The target is a TfoX N-terminal domain-containing protein from Alphaproteobacteria.

Target sequence: MAQPWLNELSELVEGLTGSGVDREKITCKHFFSGAAAYVGGQIFMSLSPAGLALKLPEVDCVTLMADGGKPLKYFAKSPVKKGYVVLPDKVGKDNEQLHGWISRSLGHVDQTITNAKEIS

Starting nanobody, numbered sequentially along the chain: EVQLVESGGGLVQAGGSLRLSCAASGSIGSITFMGWYRQAPGKQRVVVASIGIFDRLYYSNSVKGRFTISRDNAKNTVYLQMNSLKPEDTAVYYCWLSYRGGKEYWGQGTQVTVSS

Here is the predicted structure of the unmutated complex.
């Protein structure tokens, strides 16, 4: 049972309640050897032995990688997951930055879903 | 190869305290998650407490306020301080470590028995 990943990811999502985030849009489920958070059926955040990874626009991924972030590989032999970045520890340990980047990822994926369905 | 050795279990009266230790044969500085699980007779193994990403702490509702997880990287050891013990805390307690890169290790377990 990979319970600690799902438990920790769920606690992290619960901690976002004061950040203008609609938690009712977010579902956390087991995913590979960890857990993932979904909005509109799409993953925006995952927590696994690879770390905490966020799906973000390319420019944000580049910014975080310059700041110590890493490309996401769920397993050693897996290809790099495009559009994801593993948060560096110094960002993740700063709650304001952590919550800011999570909210940015959620907004990015949610907007991508809205655009794909209907642009009106 | 990492080996985990749990110690500190035993028999204790309700209201008492025990401190569990989990000594790892290798460095714990690159660990993504570390924690304690327990399994009561006939029950599933369940999480008790963990230190996760960014050193965030988790405690199950049944142990919050009574148990404290900690680590000492210099000694490659994870601890569980268990206070105000209750008979329902009786279980085999297992140390679990997950390293970056996905390697996971379980201890052999240490028995904790809380008498009424």
């Amino acid at each position: 049972m990979a319970q600690p990943w799902l438990n920790e990811l769920s606690e992290l999502v619960e901690g976002l309640t004061g950040s203008g985030v609609d938690r009712e849009k977010i579902t956390c489920k087991h995913f590979f050897s960890g857990a993932a958070a979904y909005v509109g059926g799409q993953i925006f955040m995952s927590l696994s032995p690879a770390g905490l990874a966020l799906k973000l626009p390319e420019v944000d991924c580049v910014t975080l990688m310059a700041d110590g972030g890493k490309p996401l590989k769920y397993f050693a032999k897996s290809p790099v997951k495009k559009g994801y970045v593993v948060l560096p520890d110094k960002v993740g340990k700063d709650n304001e930055q952590l919550h800011g980047w999570i909210s940015r990822s959620l907004g990015h994926v949610d907007q991508t879903i809205t655009n794909a369905k209907e642009i009106s | 190869e990492v080996q985990l050795v749990e110690s500190g279990g035993g028999l204790v009266q309700a209201g008492g305290s025990l401190r569990l230790s989990c000594a790892a044969s290798g460095s714990i500085g690159s660990i993504t998650f570390m924690g304690w699980y327990r399994q009561a007779p006939g029950k599933q193994r369940v999480v008790v407490a963990s230190i996760g990403i960014f050193d965030r702490l988790y405690y199950s509702n049944s142990v919050k306020g009574r148990f404290t997880i900690s680590r000492d990287n210099a000694k490659n050891t994870v601890y569980l301080q268990m206070n105000s013990l209750k008979p329902e805390d009786t279980a085999v307690y297992y140390c679990w470590l997950s390293y970056r890169g996905g390697k996971e290790y379980w201890g052999q377990g240490t028995q904790v028995t809380v008498s009424s």

All structures and binding outcomes here are computed predictions rather than measurements.

## Step 1: Positions 54, 58 and 101

The binder takes F54->H, Y58->W and G101->R together. In CDR2, F54 rests against the target's L52, D89, G92 and K93, and Y58 against N7 and E11. G101, in CDR3, grazes target P49.

Compared with the parent, meaning the best design so far, the variant is predicted to bind worse. It has no reliable pose. Histidine may suit F54's partly nonpolar site poorly, but the three effects can't be separated.

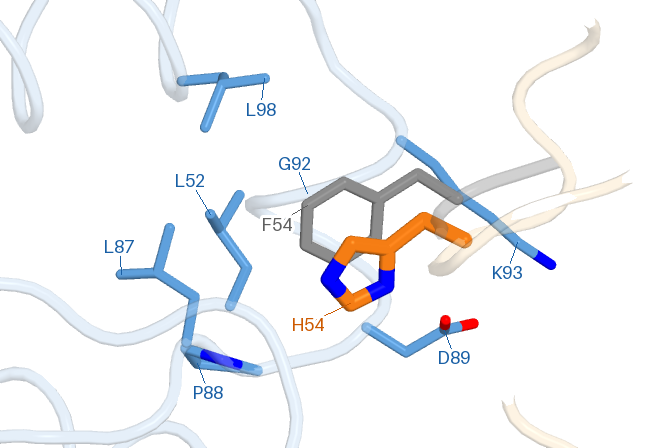
F54->H, with the old side chain in gray, the new one in orange, and target residues including L52, D89 and K93 in blue. Dashes in these pictures mark polar contacts in a single prediction; only those that persist from model to model count as bonds in the text.

## Step 2: Positions 52, 98 and 100

Next come G52->S, S98->P and R100->Y. The binder's G52, in CDR2, just reaches target E8. In CDR3, S98 lies against target W5 and R100 brushes P49.

In predicted binding, the trio is a setback from the parent. The variant's placement is uncertain. Proline could distort CDR3, though either other edit might be responsible.

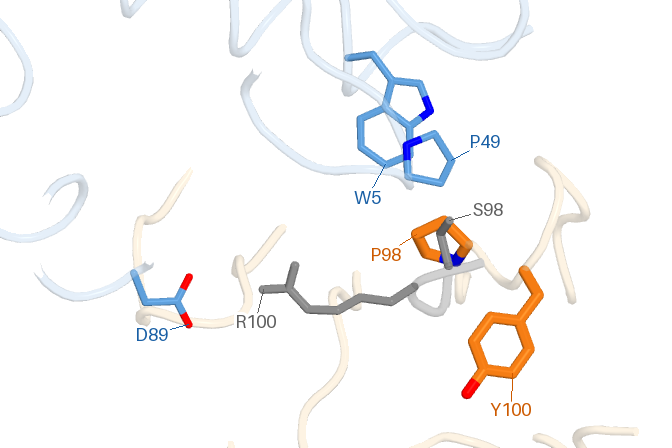
R100->Y and S98->P, overlaid on the parent's pose, with target W5, P49 and D89.

## Step 3: Lysine at 52

G52->K puts a long, positive side chain where the binder's glycine skims target E8.

According to the model, the edit decreases binding. No dependable pose emerges to show a salt bridge, and there may be little room for a side chain here.

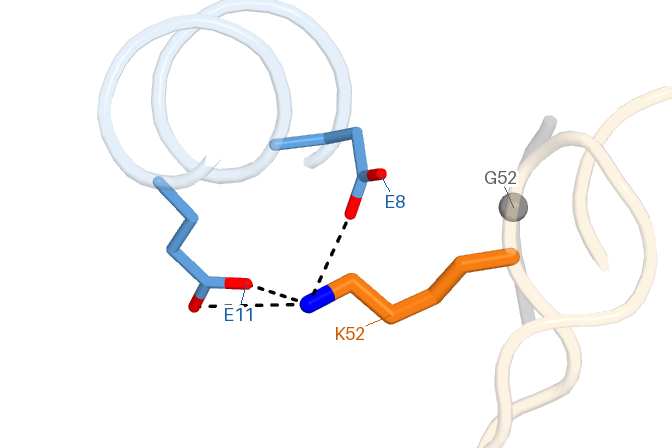
G52->K beside target E8 and E11.

## Step 4: Methionine at 53

I53->M changes a CDR2 residue that leans on L47, in a target strand, and hydrogen-bonds to target E8 through its backbone.

With methionine, the binder is expected to be weaker than the parent. Its contacts are unresolved, but a flexible chain may brace the loop less well than branched isoleucine.

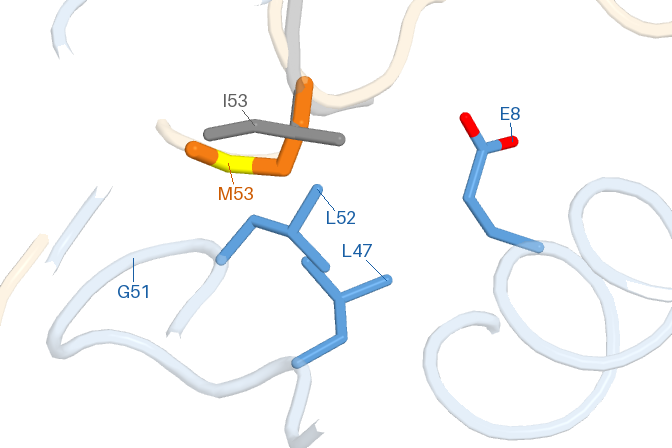
I53->M with target E8, L47, G51 and L52.

## Step 5: Serine at 56

R56->S shortens the CDR2 arginine that hydrogen-bonds to N95 on a target helix.

The resulting binder is predicted to grip less firmly than the parent. It can't be placed with confidence, though serine is plausibly too short to reach N95.

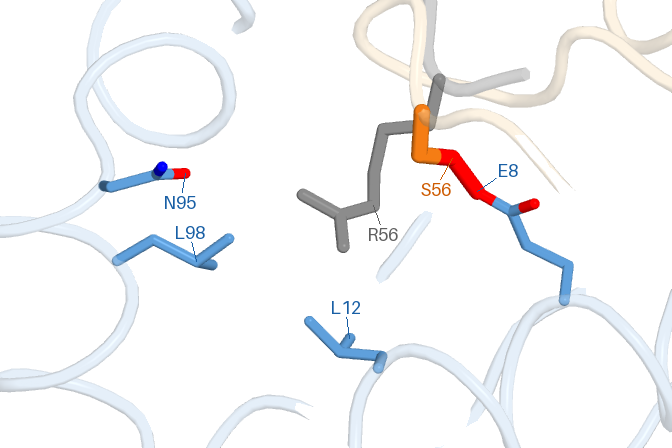
R56->S with target E8, L12, N95 and L98.

## Step 6: Tyrosine at 102

G102->Y adds a ring where CDR3 only brushes the target's P49 loop.

Set against the parent, the variant's modelled binding is worse. There is no trustworthy pose, but the ring may crowd the target, or CDR3 may need glycine's flexibility.

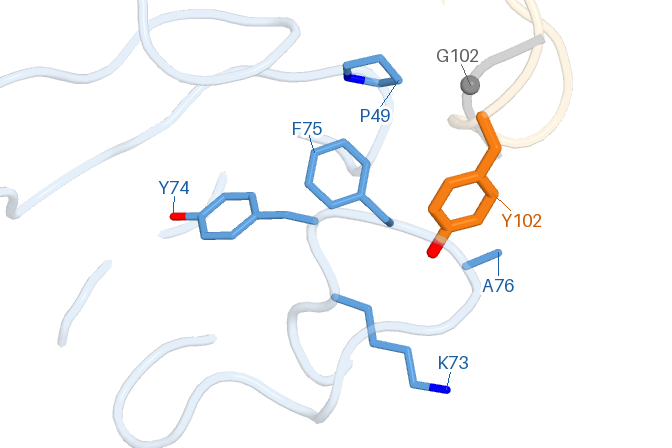
G102->Y near target P49, K73, Y74, F75 and A76.

## Step 7: Positions 52, 55 and 58

G52->S, D55->F and Y58->F all fall in CDR2. G52 sits at the edge of target E8, D55 forms a salt bridge with target K93, and Y58 lies on N7 and E11.

For predicted binding, the combination loses ground to the parent. The pose is unclear. Removing D55's charge is one possible cause, which this step doesn't isolate.

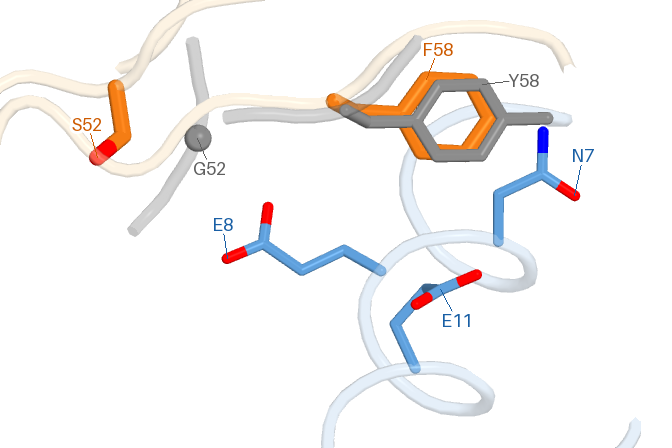
Y58->F and G52->S, overlaid on the parent's pose, with target N7, E8 and E11.

## Step 8: Tyrosine at 53

I53->Y puts an aromatic ring at the binder position that touches target L47 and E8.

The model predicts reduced binding and offers no firm pose. With both methionine and tyrosine falling short, the site seems to prefer isoleucine's compact, branched shape.

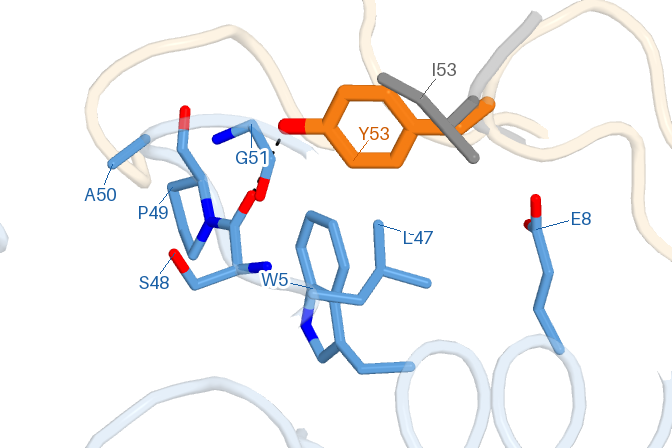
I53->Y among target residues including W5, E8, L47 and P49.

## Step 9: Lysine at 58

Y58->K swaps the binder's ring on target N7 and E11 for a positive charge.

Carrying lysine, the binder is expected to be about as strong as the parent, so the edit isn't kept. K58 lies against E11 and forms a salt bridge with it. The pose shifts, bringing binder I53 against target E8 and L52, and D55 against K93. Meanwhile, binder T32 loses target P49 and S98 loses W5, so the gains and losses may cancel.

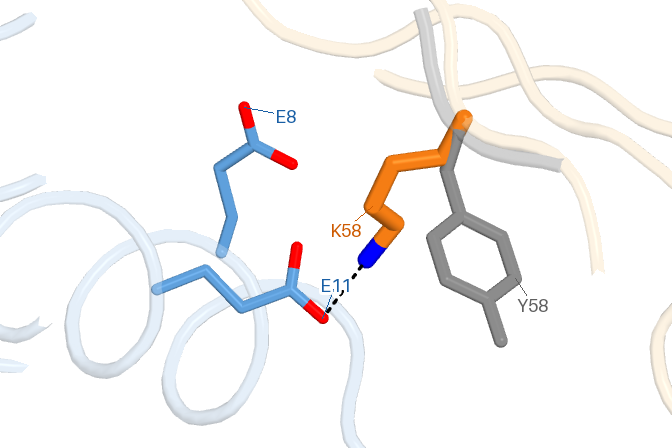
Y58->K with target E8 and E11, the parent overlaid on the new pose.

## Step 10: Glycine at 55

D55->G removes the binder carboxylate that pairs with target K93.

This yields a looser predicted grip than the parent's, with no settled pose. Losing the salt bridge would explain both this result and step 7, although glycine might also slacken CDR2.

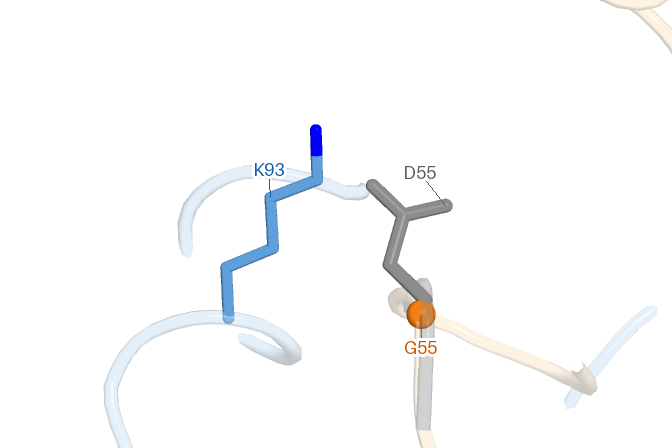
D55->G beside target K93.

## Step 11: Phenylalanine at 99

Y99->F removes the hydroxyl from a CDR3 residue in marginal contact with target P49.

Compared with the parent, the variant is predicted to bind better, and it becomes the new parent. F99 has no consistent target contact. Elsewhere, binder E104 now touches and hydrogen-bonds to target W5, while binder T32 lets go of W5 and P49. The benefit may be indirect, perhaps through a resettling of CDR3.

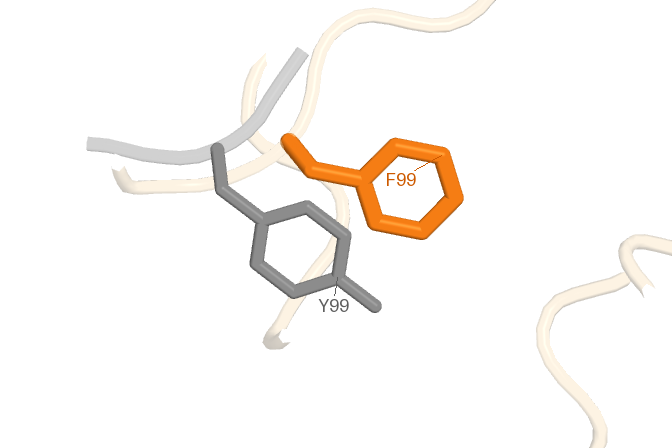
Y99->F, with no target residue near enough to draw.

## Step 12: Tryptophan at 58

Y58->W enlarges the binder's ring, which in the current parent rests on target E11.

In predicted binding this is an improvement, and the edit joins F99 in the parent. W58 covers both N7 and E11. Binder T32 regains target P49 and R56 meets E8, although Y37 leaves target A2 and P4, and E104 loses its hydrogen bond to W5.

The broader ring probably covers more of the target's first helix. Step 1 included this edit on an earlier parent, where its companions may have masked a benefit.

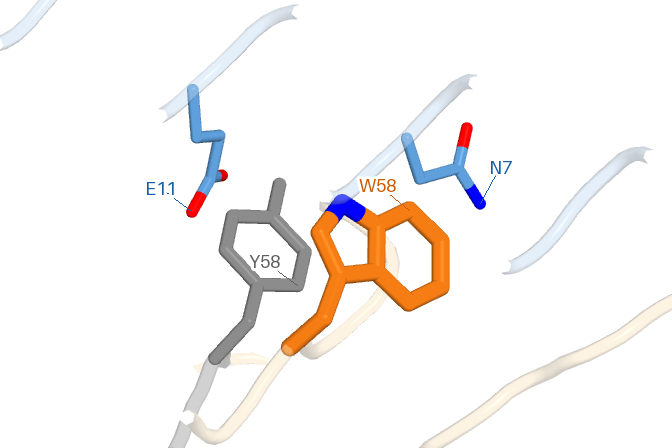
Y58->W with target N7 and E11.

## Step 13: Positions 54, 56 and 102

This step combines F54->I, R56->K and G102->Y. The binder's F54 nestles among target L52, D89, G92, K93 and L98. R56 lies along E8 and L12 and hydrogen-bonds to N95, while G102 grazes P49.

According to the model, binding drops sharply, leaving no credible pose. Isoleucine lacks F54's flat ring and lysine lacks arginine's forked hydrogen-bonding tip. Either could matter, but G102->Y was already unfavorable alone.

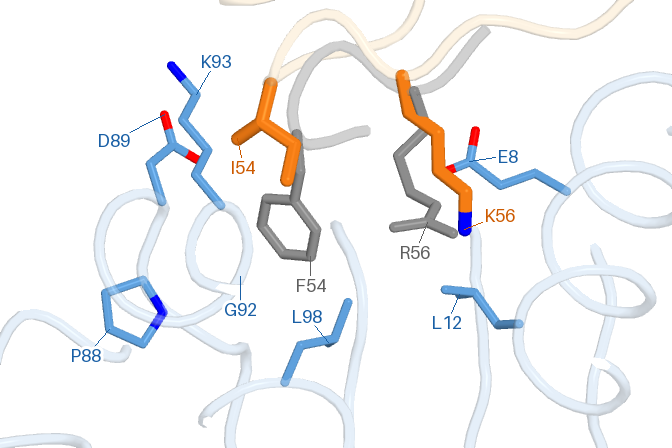
F54->I and R56->K, overlaid on the parent's pose, with target residues including E8, L12, K93 and L98.

## Step 14: Lysine at 33

F33->K replaces the CDR1 ring that sits against target P4, W5, E8 and L47.

With this edit, the binder is expected to be weaker than the parent. K33 keeps P4 and W5 and forms a salt bridge with E8, but gives up L47. Binder R56 also loses E8 and L12, and S98 loses W5. The charge pair apparently can't repay the lost packing.

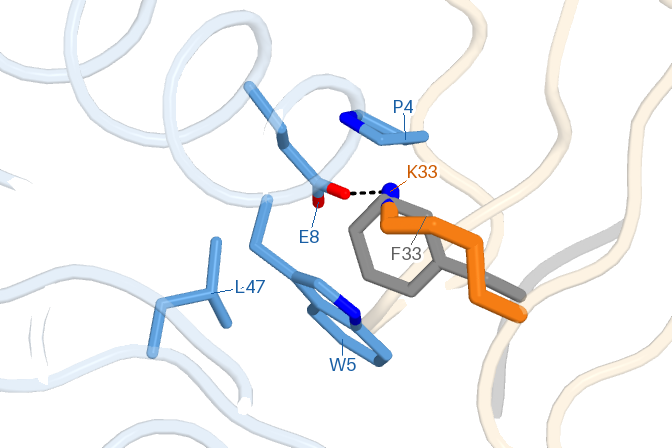
F33->K with target P4, W5, E8 and L47.

## Step 15: Positions 32, 98 and 101

T32->A, S98->A and G101->D arrive together. The binder's T32, in CDR1, rests on target P49, S98 touches W5, and G101 skims P49.

The result is predicted to grip more firmly than the parent, and all three edits are kept. A32 now sits against W5, A98 hardly reaches it, and D101 has no stable target contact. Binder Y37 recovers target P4, while W96 loses W5. Smaller side chains may ease the fit around W5, but no single edit can take the credit.

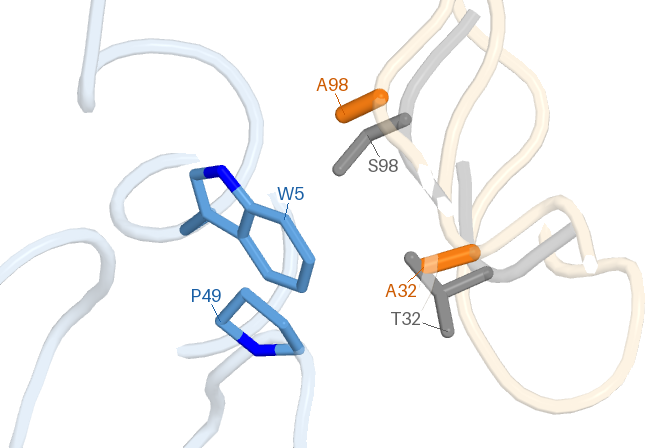
T32->A and S98->A with target W5 and P49.

## Step 16: Phenylalanine at 100

R100->F replaces a CDR3 arginine that lightly touches the target loop at P49, A50 and G51.

Weighed against the parent, the variant's computed binding is far worse. F100 settles on P49 and binder I53 gains G51, but F33 loses target L47 and framework V47 loses target Q3. These modest changes don't readily explain so large a drop.

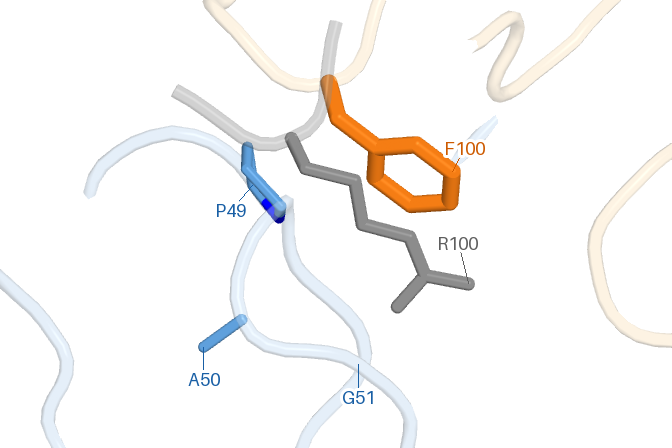
R100->F beside target P49, A50 and G51.

## Step 17: Positions 33, 54 and 104

Here the edits are F33->W, F54->L and E104->W. The binder's F33 contacts target P4, W5, E8 and L47, and F54 sits between L52 and the helix carrying K93. E104 hydrogen-bonds to the backbone of target M1.

In predicted binding, this is a large setback from the parent, and the pose is undetermined. Resizing two well-packed rings and removing a hydrogen-bonding carboxylate could each contribute.

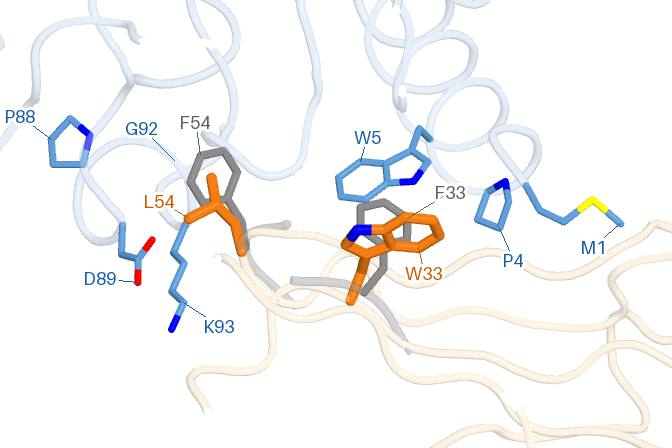
F33->W and F54->L, overlaid on the parent's pose, with target residues including P4, W5, D89 and K93.

## The best design

The parent from step 15 is the best overall, carrying T32->A, Y58->W, S98->A, Y99->F and G101->D. It is predicted to bind far better than the starting nanobody, with moderate confidence in the modelled interface.

Final sequence: EVQLVESGGGLVQAGGSLRLSCAASGSIGSIAFMGWYRQAPGKQRVVVASIGIFDRLWYSNSVKGRFTISRDNAKNTVYLQMNSLKPEDTAVYYCWLAFRDGKEYWGQGTQVTVSS

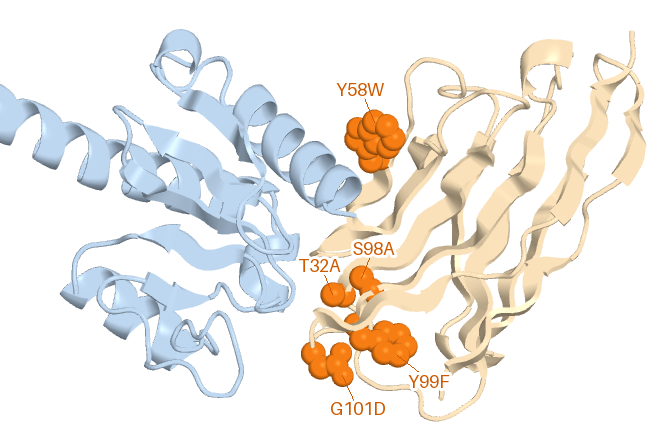
The final complex, with the target in pale blue, the binder in pale orange, and side chains that differ from the start as orange spheres.

## What this target wants

The predictions favor aromatic side chains along the target's first helix: binder F33 against P4, W5 and E8, W58 across N7 and E11, and Y37 and W96 on P4. CDR2 carries much of the rest. There they favor branched I53 on target L47, flat F54 between L52 and the K93 helix, acidic D55 paired with K93, and long R56 reaching N95.

Around that core, the predictions favor phenylalanine at binder position 99 and, as a set, alanines at 32 and 98 with aspartate at 101. They argue against bulky replacements for binder G52 and G102, an aromatic in place of R100, and trimming D55 or R56. A new salt bridge isn't enough reason to give up a ring, since in modelled binding lysine only breaks even at 58 and loses ground at 33.